The binder covers a surface of an Enterobacterales prophage protein where helices, loops and a strand bring nonpolar side chains together with histidine, asparagine and glutamine. The binder is a nanobody, whose binding loops are CDR1, CDR2 and CDR3. All structures and effects described here are computed predictions for this interface, not measurements.

Target sequence: MTSVLNIDEQLSNVQAVMTALRAMNATVHSVMLKGSQPVIRIARNGHCAKLIENGVARYVLNGVNNNGRFRQGEFEQHGCRIIWSESLH

Starting nanobody: QVQLVETGGGLVQPGGSLRLSCAASGFSISYNDMGWARQVPGKGLEWVSRITVLGLKYYQDSVKGRFTISRDNAKSTVYLQMNSLKPEDTAVYYCAKDRYVYGRRGYLWGQGTQVTVSS

Structure prediction before any mutation:
Amino acid sequence: MTSVLNIDEQLSNVQAVMTALRAMNATVHSVMLKGSQPVIRIARNGHCAKLIENGVARYVLNGVNNNGRFRQGEFEQHGCRIIWSESLH
Amino acid sequence: QVQLVETGGGLVQPGGSLRLSCAASGFSISYNDMGWARQVPGKGLEWVSRITVLGLKYYQDSVKGRFTISRDNAKSTVYLQMNSLKPEDTAVYYCAKDRYVYGRRGYLWGQGTQVTVSS
């Protein structure tokens, strides 16, 4: 139903998305299963800028860490949230 | 100057096949979700199939197993292979680009191509 996939369905969705990301030469750093949808963190790559340019992805967070200012990009596919971080020098 | 042009429609007998093409210009189909919708006579517009940026494919239940969406990024073209066609598949088929601006989602449509399935 609308709010919750069971764990098996979430894992199946993650596998499909990871396979597709690897086919695009994206490096997956981690997968987090909590809340109602998985979060997949990838390394920043050339696709990220194009996803932003085409309106598929958006920046959803700005912050500061020990390395300076950063922002997080994000898009959603197949019930998974895909994120990456960028330094703002 | 974004443009979607559908071709490949026609008259076909039940059980037959057609391949629809959607030629896209003015944007990259590699970095946009693309899809097909249809206008069935006497009914509203209904989605048929989608292919996402990551290449994941989705189908309306009534066409699953009979229709296959694909794309050729080098030719900027999206395809819909329609097999085992039935009279209820008769419709105008539209290619769609998923438009996402300022957190709002909308679609850009082509002009459509007529598919008629009849004895």

Each variant is made from, and compared with, the best design so far, called the incumbent. Residues belong to the binder unless labelled as the target's.

## Variant 1: positions 31 and 58

Y31→D with Y58→L greatly reduces predicted binding. In the incumbent, Y31 in CDR1 hydrogen-bonds to target H47 and lies against target H47, K50, L51 and N54, while Y58 in CDR2 touches and hydrogen-bonds to target H78. The variant cannot be placed reliably. Both replacements lack a ring, which may matter, but their effects cannot be separated.

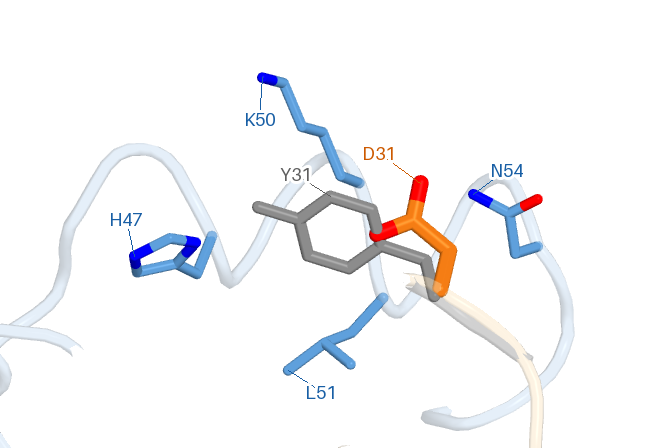
Y31→D, laid onto the incumbent's pose near target H47, K50, L51 and N54, with the old side chain gray, the new one orange and the target blue. The close-ups each come from a single predicted structure, whose polar contacts are dashed; the text counts only contacts that most of the models share.

## Variant 2: positions 32 and 100

N32→Y with Y100→T is expected to hurt. N32 hydrogen-bonds to target N54, whereas Y100 in CDR3 only grazes target G55. A tyrosine may be too bulky at position 32, though no dependable model of the complex is available to confirm this.

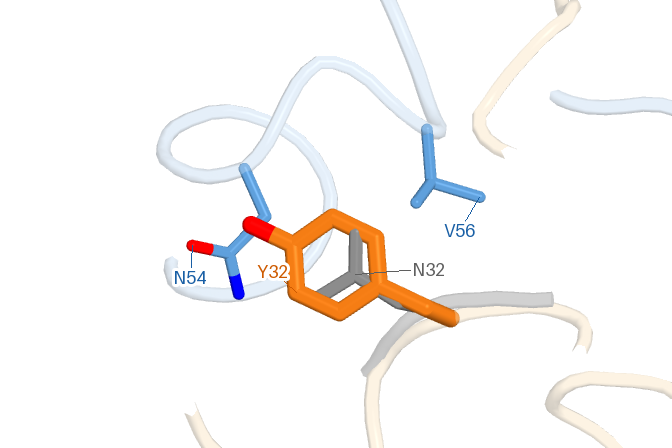
N32→Y beside target N54 and V56.

## Variant 3: positions 32 and 52

Predicted binding falls sharply with N32→Y and T52→N. Both original residues make hydrogen bonds, N32 to target N54 and T52, in CDR2, to target Q77. The new contacts are uncertain, but disturbing polar links in two loops at once could explain the loss.

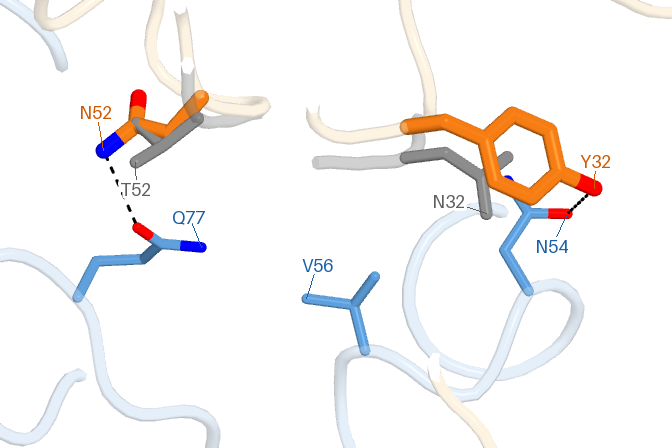
N32→Y and T52→N with target N54, V56 and Q77.

## Variant 4: position 31

Y31→V alone is expected to hurt badly. No trustworthy pose emerges. Valine has no hydroxyl to offer target H47 and is probably too short to cover the helical face through target K50, L51 and N54. This single substitution points to Y31 as an anchor.

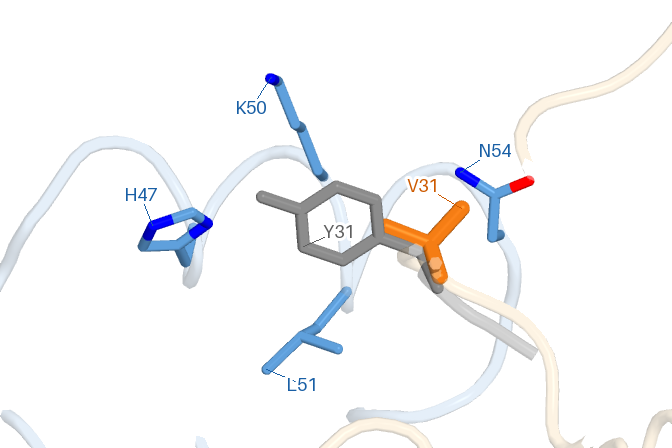
Y31→V against target H47, K50, L51 and N54.

## Variant 5: positions 52 and 54

Together, T52→V and L54→F strongly reduce predicted binding. L54 in CDR2 nestles among target L21, M24, F75 and Q77, a largely nonpolar pocket that a rigid ring may not fit. Valine keeps threonine's shape but cannot offer a side-chain hydrogen bond to target Q77. With the variant's placement unresolved, either could be responsible.

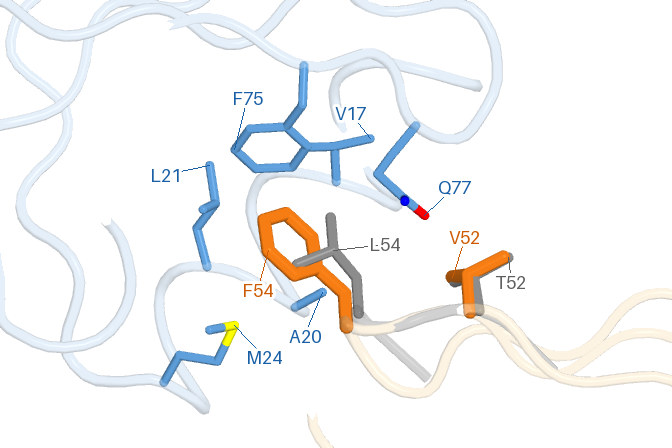
L54→F and T52→V among target V17, A20, L21, M24, F75 and Q77.

## Variant 6: positions 57 and 100

K57→I with Y100→W leaves predicted binding essentially unchanged, and neither is kept. Position 57 in CDR2 makes no lasting target contact as lysine or isoleucine. Tryptophan rests more fully on target G55 than tyrosine does, with no evident benefit.

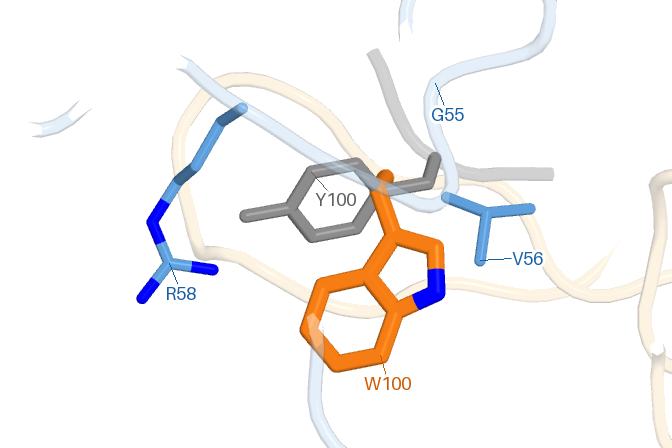
Y100→W near target G55, V56 and R58.

## Variant 7: position 100

With Y100→W alone, predicted binding is again about the same. Either ring merely brushes target G55, suggesting that position 100 is peripheral in this setting. The starting design remains the incumbent.

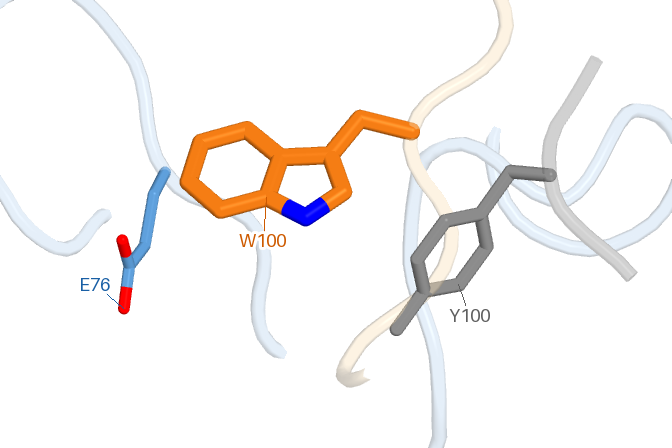
Y100→W with target E76, the earlier binder laid onto the new pose.

## Variant 8: position 53

V53→N is expected to hurt considerably. V53 in CDR2 sits against target V56, pairing two nonpolar side chains. The variant has no well-defined pose, but a plausible cost is burying a polar amide without suitable hydrogen-bond partners.

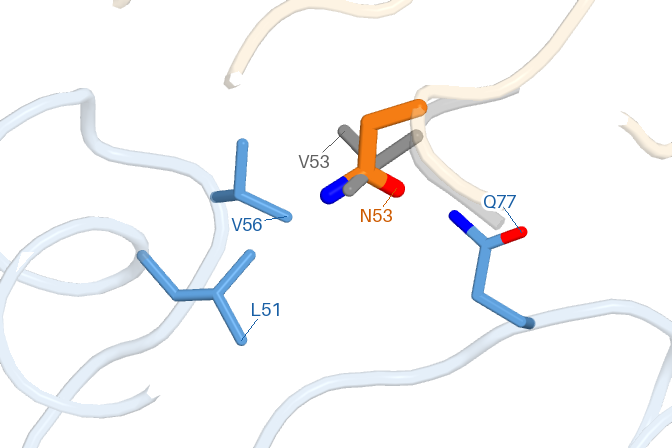
V53→N, laid onto the incumbent's pose beside target L51, V56 and Q77.

## Variant 9: positions 54 and 56

Predicted binding is much reduced by L54→N with L56→N. In the incumbent, L54 occupies the pocket by target L21 and M24, and L56, also in CDR2, leans on target H78. Where the asparagines would sit is unclear. They probably leave the loop too polar for this surface.

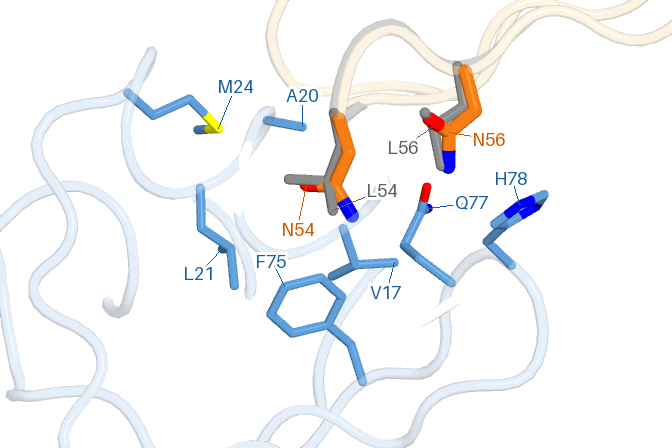
L54→N and L56→N, laid onto the incumbent's pose near target L21, M24, F75, Q77 and H78.

## Variant 10: positions 33 and 54

D33→G with L54→W brings a large drop in predicted binding. D33 in CDR1 only skims target Q77, but glycine could loosen its loop, and tryptophan may overfill the pocket that holds L54. Both explanations are tentative, since the complex is not modelled with confidence.

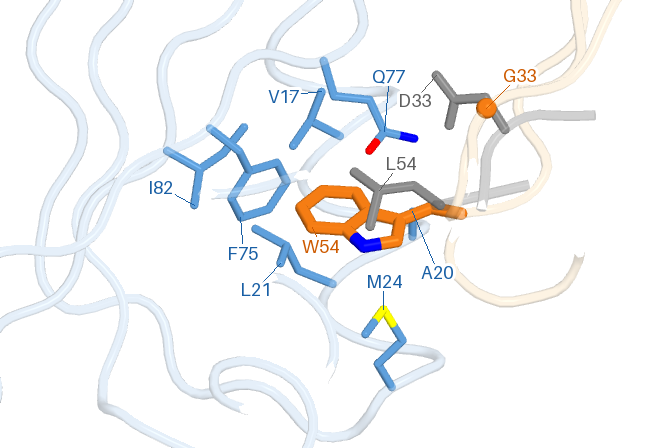
L54→W and D33→G with target residues including L21, M24, F75, Q77 and I82.

## Variant 11: positions 28 and 56

S28→D with L56→F greatly improves predicted binding, and this variant becomes the incumbent. Where leucine reaches only target H78, F56 also lies against target A16, V17 and A20, small nonpolar helix residues that suit a broad ring. L54 gains contact with target A20, while T52 stops packing against target Q77 but keeps its hydrogen bond.

In CDR1, S28 has no stable contact and D28 just grazes target N54. F56 is therefore the likelier source of the gain, although it is not tested alone.

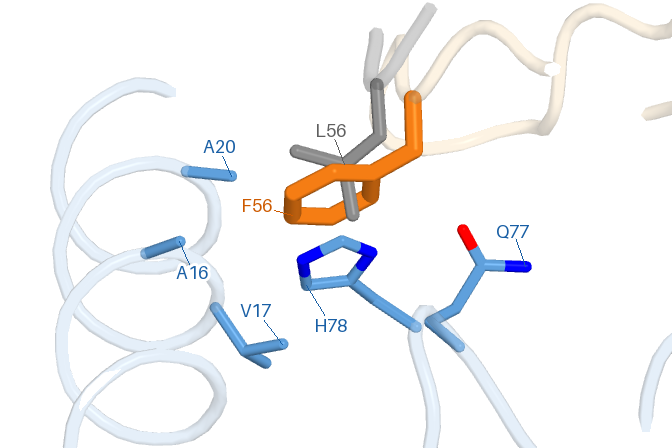
L56→F with target A16, V17, A20, Q77 and H78.

## Variant 12: position 52

T52→E is expected to help and is carried forward. Threonine's hydrogen bond to target Q77 gives way to a glutamate that lies along that residue and hydrogen-bonds to the backbone of target H78. Its extra length probably brings an acceptor within reach of the main chain.

Elsewhere, the V53 backbone gains a hydrogen bond to target Q77, and R99 and Y100 in CDR3 settle against target G55 and R58, respectively. L54 loses contact with target M24.

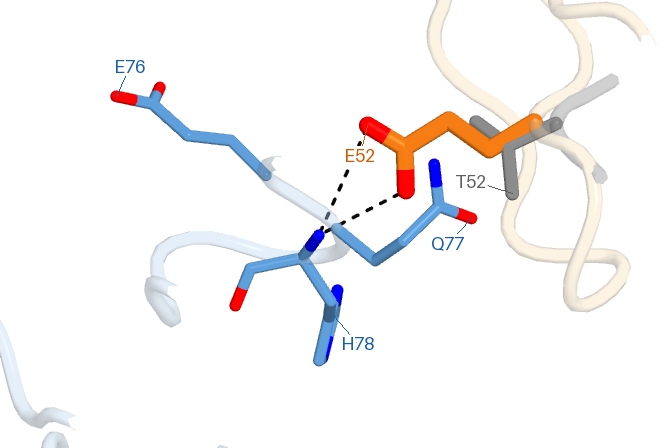
T52→E alongside target E76, Q77 and H78.

## Variant 13: positions 28 and 100

D28→W with Y100→N reduces predicted binding, so the incumbent stands. By now Y100 shares a backbone hydrogen bond with target G55 and rests on target V56 and R58. N100 retains only a glancing contact with target G55, and K97 loses its hydrogen bond to the backbone of target N54. W28 trades a light touch on target N54 for packing against target K50, apparently too little to offset the looser CDR3.

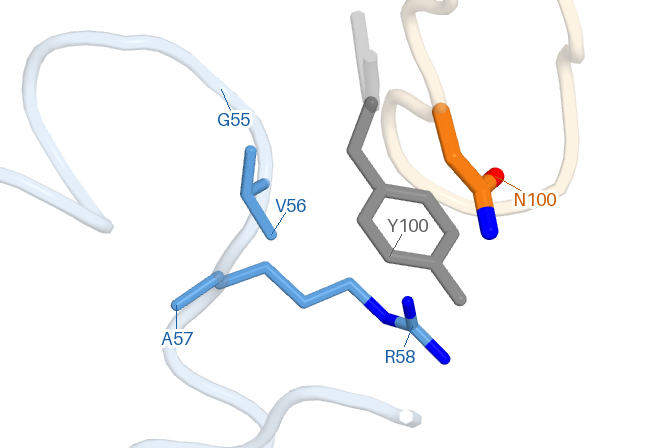
Y100→N near target G55, V56, A57 and R58.

## Variant 14: positions 32 and 100

Predicted binding improves with N32→S and Y100→W, and both are kept. W100 preserves the backbone bond to target G55 and covers target A57 and R58 instead of V56 and R58. S32 gives up the hydrogen bond to target N54, but the D28 backbone forms one, and D33 now packs against target V56.

Y100→W is neutral in variant 7, so the gain may reflect the smaller serine, the more closely engaged CDR3, or both.

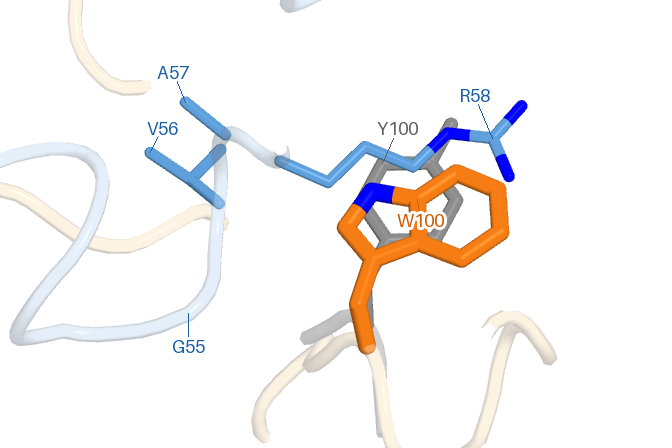
Y100→W with target G55, V56, A57 and R58.

## Variant 15: positions 28 and 56

D28→G with F56→N is expected to hurt severely. N56 still meets target H78 but loses the ring's contacts with target A16, V17 and A20. G28 no longer makes the backbone hydrogen bond to target N54. The result fits an important role for nonpolar coverage of the helix, though positions 28 and 56 again change together.

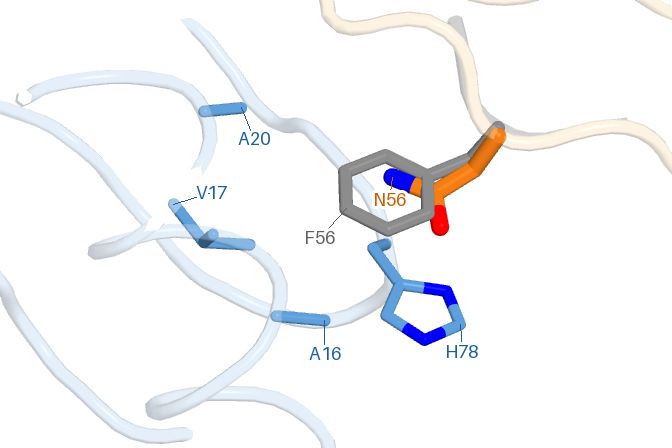
F56→N beside target A16, V17, A20 and H78.

## Variant 16: positions 33 and 58

D33→N with Y58→S makes little difference to predicted binding and is not adopted. N33 keeps both the contact with target V56 and the hydrogen bond to target Q77, so a charge seems unnecessary there. S58 loses the tyrosine's packing against target M1 and H78 and its hydrogen bond to the latter. The contacts do not explain why this costs so little.

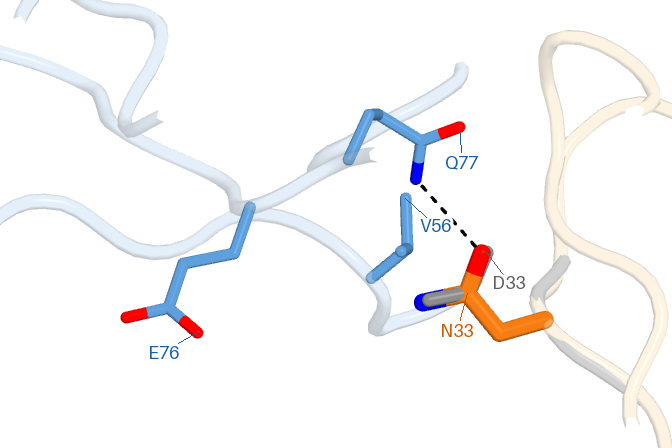
D33→N near target V56, E76 and Q77.

## The resulting design

The best design is variant 14, which carries S28→D, N32→S, T52→E, L56→F and Y100→W. Its predicted binding is greatly improved over the start, and its interface is modelled with confidence.

Final nanobody: QVQLVETGGGLVQPGGSLRLSCAASGFDISYSDMGWARQVPGKGLEWVSRIEVLGFKYYQDSVKGRFTISRDNAKSTVYLQMNSLKPEDTAVYYCAKDRWVYGRRGYLWGQGTQVTVSS

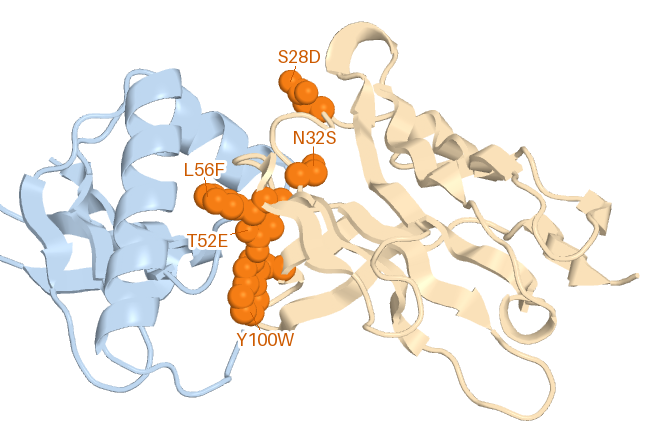
The whole final complex, with the target pale blue, the binder pale orange and side chains that differ from the start as orange spheres.

## What the predictions favor

The predictions favor a nonpolar CDR2 core: valine at 53 against target L51 and V56, leucine at 54 against target A20 and L21, and phenylalanine at 56 spanning the nearby helix and target H78. Beside it, glutamate at 52 reaches the backbone of target H78. In CDR1, tyrosine at 31 supplies both a ring and a hydrogen bond to the helix bearing target H47.

With less certainty, they favor a small residue at 32 together with an aromatic one at 100, next to target A57 and R58. Aspartate at 28 accompanies a large gain but bonds through its backbone. Position 33 appears to accept aspartate or asparagine, and positions 57 and 58 seem comparatively tolerant.

The clearest changes to avoid are a short side chain at 31 and a polar one at 53. Paired substitutions also argue against asparagine at 54, 56 or 100, and against bulky rings at 32 or 54.